Designing a minibinder against a MobA-like NTP transferase domain

The target is a MobA-like NTP transferase domain-containing protein from Bacillaceae.

Target sequence: MNDIGAIILAAGMSKRMGQPKQFLNLHGKPLFRHAVETAVHSGLRPVVVVGGEQTELLKEHTRDLPAIVIHNPNFAEGLSSSLKAGVKAIQDKVSATFIFLADQPFIPVMVVKRLRETYDMAKSKNIKIIRPRYASVPGHPVLFDAEIFPELLCIEGNQGAQQVIQQHLAELKYVDFDNPLWGADIDTPEEWQRYK

Starting binder sequence: MSLEELIRALIRYYEKVEVRSKREAEEVKARGASEEEREVYRELLKVIREVLRALKAGDTSPEAFARLIDLLLEVNELEERALEVYERHQ

The predicted pose of the binder on its target:
């Protein structure tokens, strides 16, 4: 299996302006859809979107894309439970996966292309994690080789994959990008408010 | 990173990008690149300048912020198109 997949973590419970953050309109589409489109247009397959309370709405907004939406029944337990749900759904289908966050809409396809190329060149050198840095700030999407999946399935707490990354620093390669926008998330409701 | 810190970082970044983008637009014109390639670089420079103008204006209205975000996403799209056009002509 030489396919590289994507997991989009979209099960967040945060609300902005009285609605779930991942459905805020940005540039004519829901916030989460930007990350899904980047994954699809980068040739990643399968693309798995992990939903929580609003999983059916996620399906509605992705019917025209080759993406699989799954429900994490444990979404209230936090980011780690959603990441585990995504890894479980994808683990037997890919040799590696990217992890995207639904509230980071600015990642261009060229970033994913560069990360994938770096992985392809570095995997013979025991590199198992590829992570971007945007203006020196580590960000997403993070690529994990399938050898890491069993450890991702055992994470707990609210830190997501950070503990696993810290345990594999010798197998981690950073890729630097100068644009600080690409790693930005949408966290300031007053400045992001839009008419519906 | 705070929104204010991000705005300042974006200004610093796009000031450098504007200089590079201007040089690139001049270079594609000088080497006689295809009209498609010249048009992409011309439009990219134009939108980068609009981004800088919007960032420096300091307008915090929701409408100005929405426009800024649209421009930033348009720069991303044009940068990807410029790369695709460049690769087709190698």
């Amino acid at each position: 299996m030489n396919d590289i997949g994507a997991i989009i973590l979209a099960a967040g419970m945060s609300k902005r302006m009285g609605q779930p953050k991942q459905f805020l309109n940005l540039h004519g589409k829901p916030l989460f859809r930007h990350a899904v489109e980047t994954a699809v247009h980068s040739g990643l397959r399968p693309v798995v979107v992990v939903g929580g309370e609003q999983t059916e709405l996620l399906k509605e907004h992705t019917r025209d894309l080759p993406a699989i939406v799954i429900h994490n029944p444990n979404f209230a337990e936090g980011l780690s439970s959603s990441l585990k749900a995504g890894v479980k759904a994808i683990q037997d289908k890919v040799s590696a996966t990217f992890i995207f966050l639904a509230d980071q809409p600015f990642i261009p396809v060229m970033v994913v292309k560069r990360l994938r190329e770096t992985y392809d060149m570095a995997k013979s050198k025991n590199i198992k994690i590829i992570r971007p840095r945007y203006a020196s700030v580590p960000g997403h999407p993070v690529l994990f080789d399938a050898e890491i999946f069993p450890e991702l399935l055992c994470i707990e707490g609210n830190q997501g994959a950070q503990q696993v990354i810290q345990q594999h620093l010798a197998e981690l390669k950073y890729v630097d990008f100068d644009n600080p926008l690409w790693g930005a998330d949408i966290d300031t409701p007053e400045e992001w408010q839009r008419y519906k | 990173m705070s929104l204010e810190e991000l705005i300042r970082a974006l200004i610093r970044y796009y000031e450098k990008v504007e200089v590079r983008s201007k040089r690139e637009a001049e270079e594609v014109k000088a080497r006689g690149a295809s009209e498609e390639e010249r048009e992409v670089y011309r439009e990219l420079l134009k939108v980068i300048r609009e981004v800088l103008r919007a960032l420096k204006a300091g307008d915090t209205s929701p409408e100005a912020f929405a426009r800024l975000i649209d421009l930033l996403l348009e720069v991303n799209e044009l940068e990807e198109r410029a790369l695709e056009v460049y690769e087709r002509h190698q």

All structures here are modeled, and every effect on binding is a prediction drawn from them rather than a measurement.

Design 1 makes the edit L83W in the binder's third helix, which is predicted to be advantageous. Neither leucine nor tryptophan holds a steady contact with the target here. Further along the helix, binder Leu73 gains packing against target His34, but the contacts do not explain how the edit helps. This design becomes the reference, the best so far and the base for further edits.

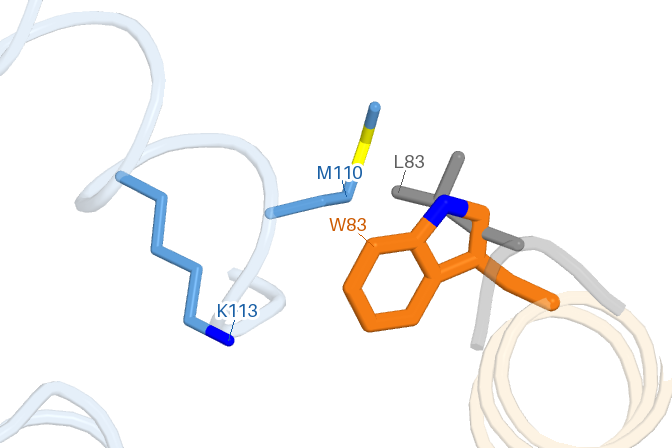
L83W near target Met110 and Lys113, with the old side chain in gray, the new one in orange and target residues in blue. Throughout, dashed lines are the polar contacts of just the one model drawn; some don't hold up in repeat predictions, and the text doesn't count them.

Design 2 introduces F65M, also in the third helix, and is predicted to be tolerated, with no real change. The phenylalanine lies against target Pro189 and Trp192, the more flexible methionine against Glu191 and Trp192. The binder shifts, gaining contacts with target Trp182, Trp192 and Tyr195 while giving up some at Pro180 and Leu181. Gains and losses may roughly cancel. The reference stays.

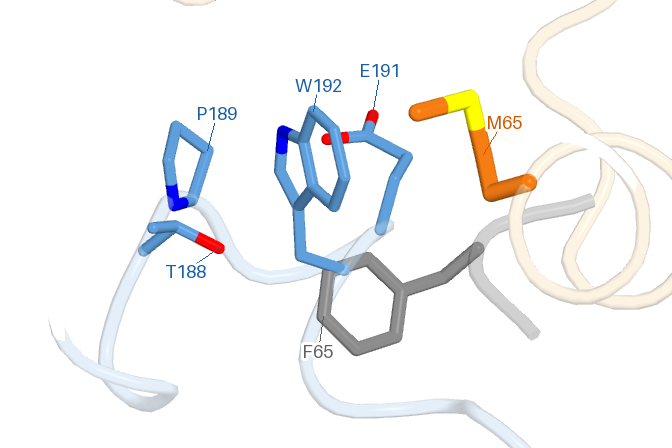
F65M beside target Pro189, Glu191 and Trp192.

Design 3 combines L3I and L10I in the first helix with E77D in the third, a set predicted to be severely damaging. Binder residue 3 moves from target Trp192 to Tyr195, and binder Glu80 loses target Pro108. The binder's Ile10 still meets target Pro180 and Leu181, and its Asp77 keeps the hydrogen bond to target His27. Conservative edits can evidently add up to a large cost, though none can be singled out.

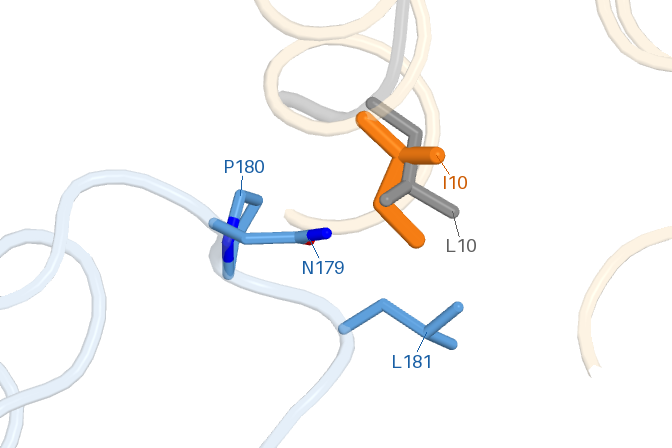
L10I with target Asn179, Pro180 and Leu181.

In design 4 the edit is I69Y, and the predicted effect is neutral. The isoleucine, in the third helix, touches target Leu26, while the larger tyrosine also reaches Phe106, Ile186 and Trp192. Binder Asp70 gains a hydrogen bond to the target's His27 backbone, but binder Leu73 loses target His34. There seems to be room for a ring here, yet filling it brings no net benefit, and Ile69 is kept.

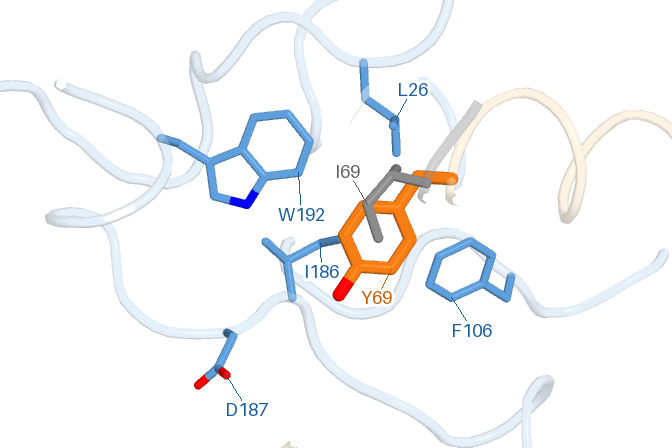
I69Y among target Leu26, Phe106, Ile186 and Trp192.

Design 5 carries L72K alone, which is predicted to be highly damaging. The binder's leucine, in the third helix, rests on target Leu181. With lysine, the model finds no reliable placement for the binder, so new contacts cannot be read. A likely reason is that the site needs close nonpolar packing, and burying a charge there means stripping away its water without compensation.

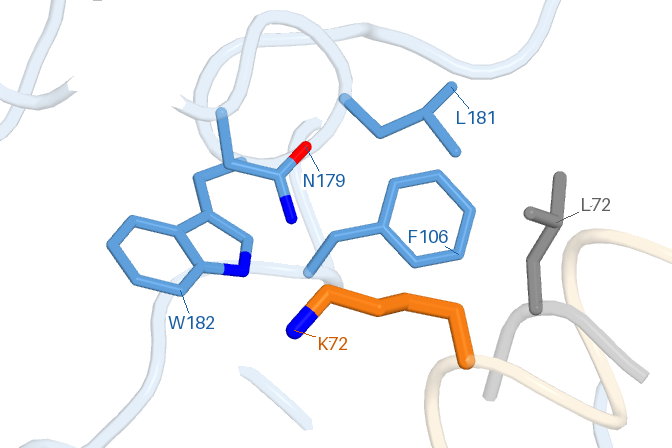
L72K near target Phe106, Leu181 and Trp182.

For design 6, with L10V, L73Y and E77Y, the prediction is heavy damage. The shorter valine keeps target Pro180 but no longer reaches Leu181. Binder Tyr73 retains the leucine's neighbors, target Leu26, His27, His34 and Phe106, and adds a hydrogen bond to His34. Binder Tyr77 loses the glutamate's bond to target His27. The losses may outweigh the new bond, but the edits cannot be separated.

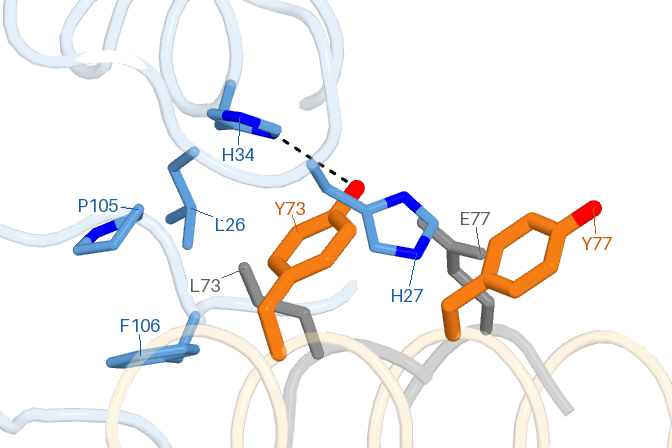
L73Y and E77Y facing target Leu26, His27, His34 and Phe106.

Design 7 brings together A9M, Y13F and L72P, and is predicted to be very damaging. In the binder's first helix, Met9 adds target Ala135 to its Pro180 contact, while Phe13 keeps target Asp178 and Asn179 but loses Pro180. Binder Pro72 still touches target Leu181, yet its helix loses contacts with target His34, Phe106 and Pro108. Proline lacks the backbone hydrogen a helix needs, so distortion is a plausible contributor.

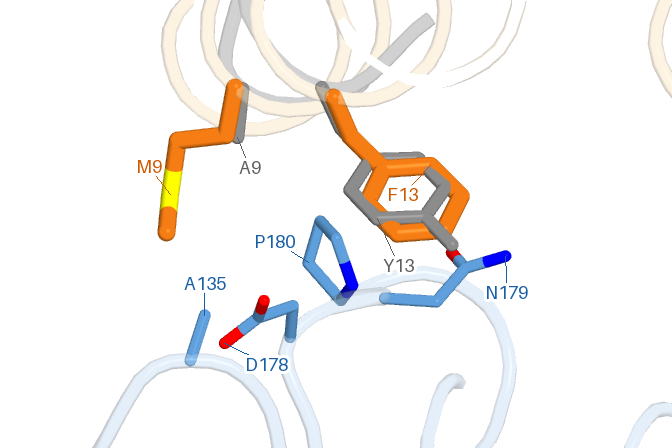
Y13F and A9M with target Ala135, Asp178, Asn179 and Pro180.

The edits L3R, L10Y and E80M make design 8, and they are predicted to be strongly damaging. In the reference, binder Leu3 touches target Trp192, and binder Leu10 covers target Pro180 and Leu181. Binder Glu80 lies against target Pro108 and accepts a hydrogen bond from the Val109 backbone. The edited complex is too uncertain to interpret. Added charge, added bulk and the loss of an acceptor could each contribute.

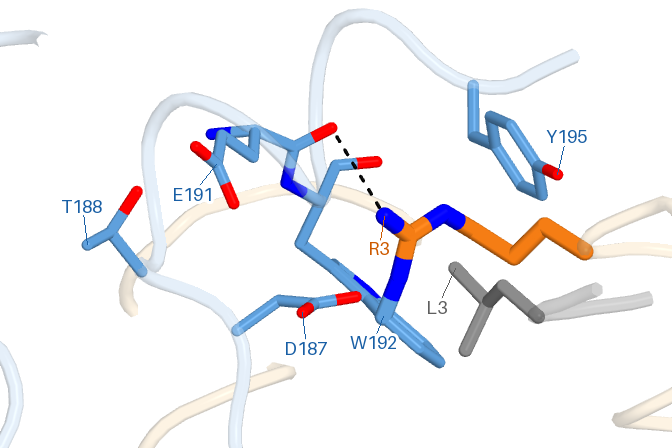
L3R near target Glu191, Trp192 and Tyr195.

Design 9 changes only D70E, in the third helix, and is predicted to be damaging. The aspartate just grazes target His27, whereas the longer glutamate packs against it. The backbone of binder Asp59 gains a hydrogen bond to target Trp192, but binder Leu73 loses target His34. The extra length may disturb how the helix sits, although the contacts give no clear explanation.

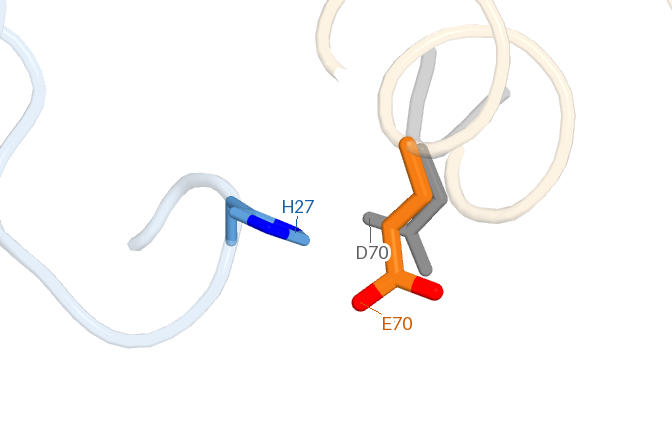
D70E beside target His27.

Design 10 has F65I, L73Y and E74K, together predicted to do major damage. The binder shifts, and its residue 65 trades target Pro189 for Tyr195 while keeping Trp192. Binder Tyr73 again hydrogen-bonds to target His34 but leaves Leu26, and binder Lys74 loses the glutamate's faint contact with target His27. The binder's Asn76 also loses its bond to the target's Phe106 backbone, and its Glu80 leaves target Pro108. Once more, the bond to His34 does not rescue the combination.

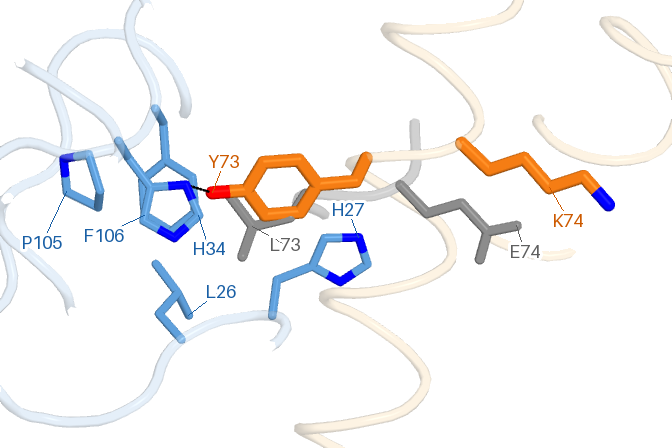
L73Y and E74K near target Leu26, His27, His34 and Phe106.

In design 11, L10T is predicted to be damaging on its own. Threonine touches the same target residues as leucine, Pro180 and Leu181, but its surroundings rearrange. Despite some new packing nearby, binder Ala9 and Tyr13 leave target Pro180, and binder Asn76 loses its hydrogen bond to target Trp182. Leucine's size, shape and nonpolar surface probably suit this patch, which fits the poor predictions for the sets containing isoleucine, valine or tyrosine here.

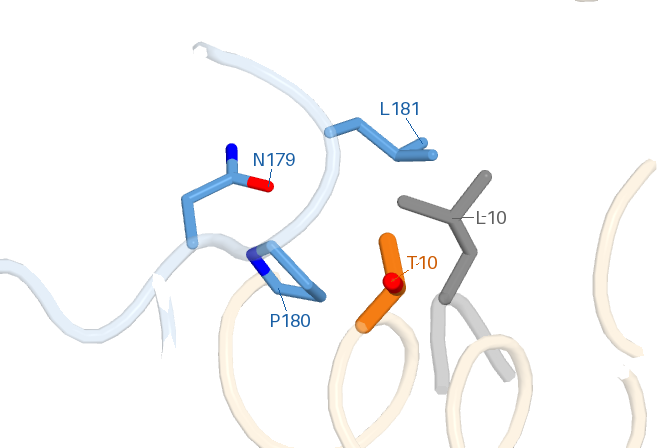
L10T against target Asn179, Pro180 and Leu181.

Design 12 joins L3M, L73E and E80M, with a severely damaging predicted result and no dependable binding arrangement. L73E puts a charge where leucine nestles among target Leu26, His27, His34 and Phe106, making it a reasonable suspect. However, E80M removes the acceptor for the target's Val109 backbone, and L3M changes the side chain on target Trp192, so the cause remains open.

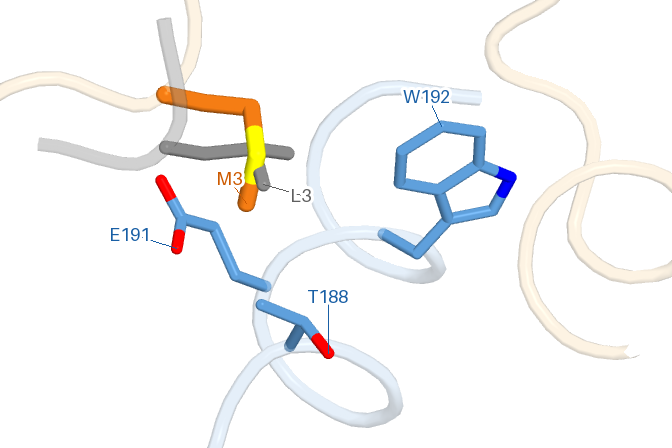
L3M, laid onto the earlier design's pose, near target Thr188, Glu191 and Trp192.

With L10Q, E79Y and W83Q, design 13 is predicted to be greatly damaging, and the binder's position becomes uncertain. In the reference, binder Glu79 only brushes target Asn179 and Trp182, and binder Trp83 has no lasting contact. Placing a polar glutamine on target Pro180 and Leu181 may therefore matter most, as design 11 would suggest, but this design does not isolate it.

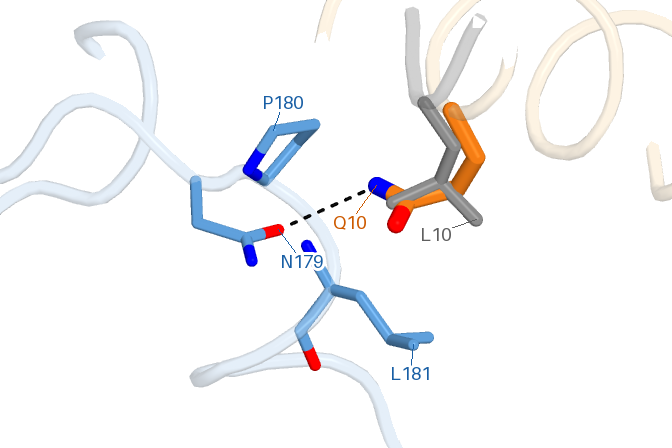
L10Q with target Asn179, Pro180 and Leu181.

Design 14 combines F65M, N76K and E77D, and is predicted to be advantageous. Binder Asn76 hydrogen-bonds to target Trp182 and the Phe106 backbone. Lysine instead bonds to target Thr38 and the Pro105 backbone, laying its carbon chain against Phe106 and Pro108. Its charged tip thus finds polar partners while its stem packs. Binder Asp77 keeps the bond to target His27, and binder Met65 makes no steady contact.

The binder also shifts. Its Pro62, Ile69 and Leu73 gain target Arg194, Trp192 and Pro105, respectively, while its Leu3, Tyr13 and Glu80 lose target Trp192, Pro180 and Pro108. Since F65M alone is neutral and E77D preserves an existing bond, the lysine is an appealing explanation, but it is never tested alone. All three edits enter the new reference.

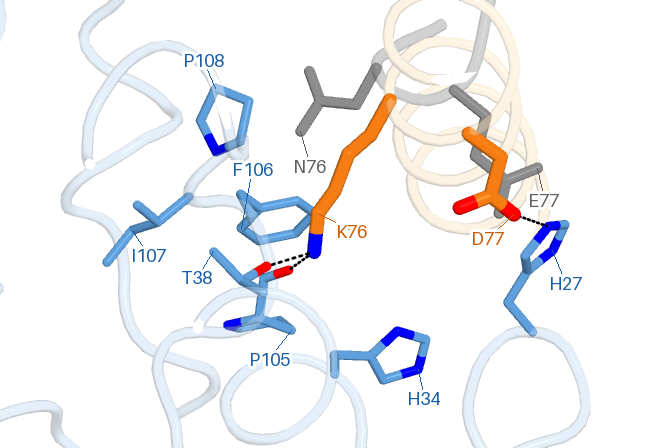
N76K and E77D with target His27, Thr38, Pro105, Phe106 and Pro108.

Design 15 applies Y14M, I69T and D70F, which are predicted to be profoundly damaging, leaving no trustworthy model of the complex. Methionine cannot reproduce the hydrogen bond from binder Tyr14 to target Asn179, nor phenylalanine that from binder Asp70 to target His27. Threonine offers less nonpolar surface than isoleucine to target Leu26, Phe106 and Trp192. Any of these could contribute.

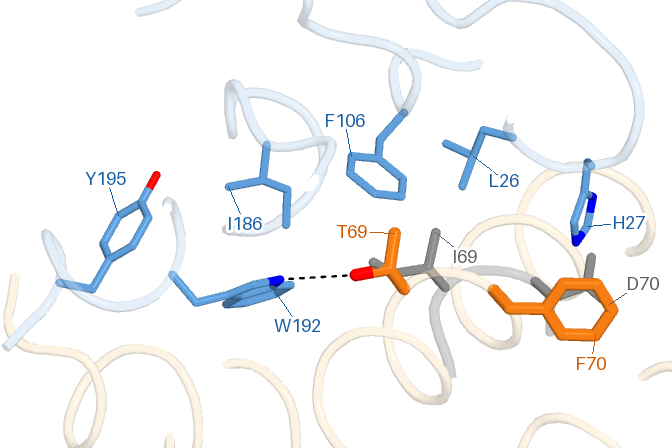
I69T and D70F near target Leu26, His27, Phe106 and Trp192.

For design 16 the edits are L6F, E80N and W83L, and the prediction is advantageous. In the first helix, Leu6 touches only target Pro180, whereas phenylalanine spans Pro180, Leu181 and Trp192. Binder Asn80 gives up the glutamate's bond to target His41, stays against Val109 and bonds to its backbone. Binder Trp83 scarcely reaches target Lys113, but the restored leucine packs on Val109 and Met110.

The binder's Leu72 and Lys76 also gain target Phe106 and Ile107, respectively, while its Ile69 loses target Leu26. Better nonpolar coverage may explain the gain, with credit belonging to the set. Compared with design 1, this suggests that the choice at binder position 83 depends on its surroundings. All three edits are carried into the new reference.

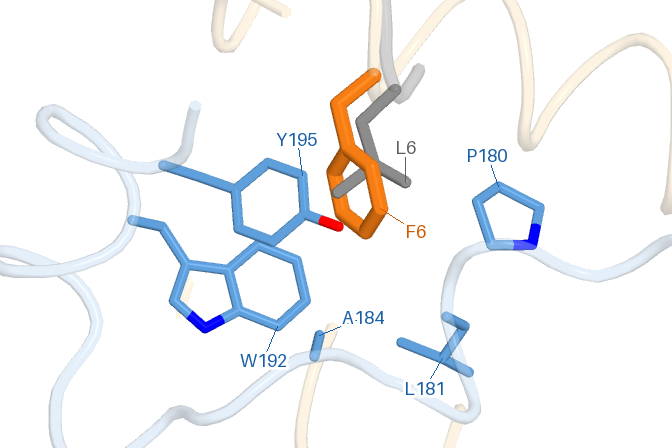
L6F with target Pro180, Leu181 and Trp192.

Design 17, bearing F6Y, Y14V and L73Y, is predicted to be extremely damaging, and no convincing placement emerges. The edits add a hydroxyl to the ring on target Pro180, Leu181 and Trp192, remove the hydrogen-bond partner of target Asn179, and enlarge the side chain beside target His34 and Phe106. Every design with binder Tyr73 fares badly, though always in company with other edits.

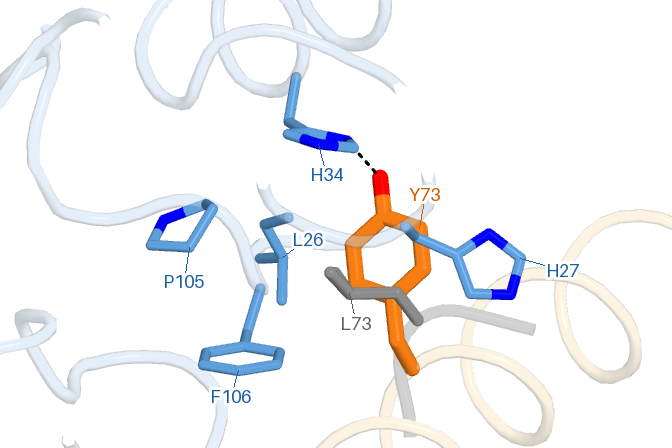
L73Y among target Leu26, His27, His34, Pro105 and Phe106.

Design 18 makes F6Y, D70E and E74M, and is predicted to be damaging. Binder Tyr6 keeps target Pro180 but loses Leu181 and Trp192, perhaps because its hydroxyl suits that nonpolar patch poorly. Binder Glu70 keeps the aspartate's contacts with target His27 and adds a backbone bond, while binder Met74 loses the glutamate's bond and barely reaches His27. D70E is unfavorable alone in design 9, so the cost may be shared. The reference is unchanged.

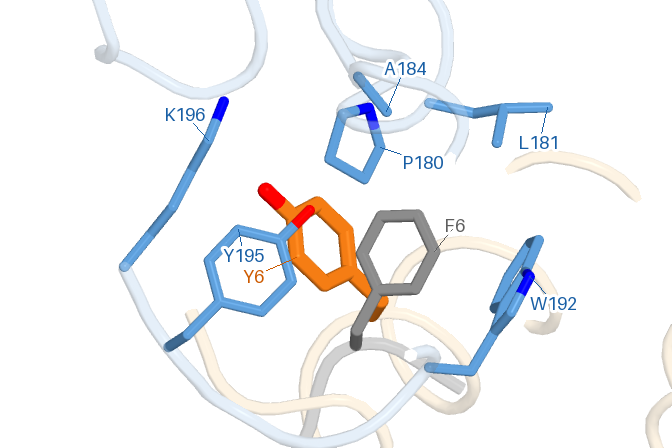
F6Y near target Pro180, Leu181 and Trp192.

The best design overall is design 16, predicted to be far better than the start, with a confidently modeled interface. It differs from the starting binder by L6F, F65M, N76K, E77D and E80N.

Final binder sequence: MSLEEFIRALIRYYEKVEVRSKREAEEVKARGASEEEREVYRELLKVIREVLRALKAGDTSPEAMARLIDLLLEVKDLENRALEVYERHQ

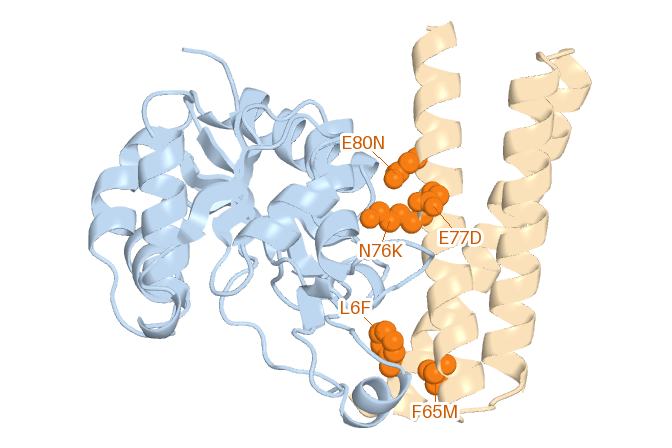
The whole final complex, with the target in pale blue, the binder in pale orange and side chains that differ from the start as orange spheres.

The predictions favor a nonpolar center built from the binder's first and third helices. Binder Phe6, Leu10, Ile69 and Leu72 cover the target patch of Phe106, Pro180, Leu181 and Trp192. Binder Leu73 fits among target Leu26, His27, His34, Pro105 and Phe106, and binder Leu83 meets target Val109 and Met110. Support for leucine is clearest at binder positions 10 and 72, while position 69 tolerates tyrosine and position 65 tolerates methionine.

Around this center, the favored side chains are polar and have specific partners. Binder Asp70, Glu74 and Asp77 hydrogen-bond to target His27. Binder Lys76 reaches target Thr38 and the His34 and Pro105 backbones, and binder Asn80 bonds to the target's Val109 backbone. Binder Tyr13 and Tyr14 engage target Asp178 and Asn179, and binder Glu87 forms a salt bridge with target Lys113.

On the evidence of single edits, the predictions argue against threonine at binder position 10, lysine at 72 and glutamate at 70. From combinations only, they also discourage tyrosine at 6 or 73, glutamate at 73, proline at 72, methionine at 80 and the replacement of Tyr14.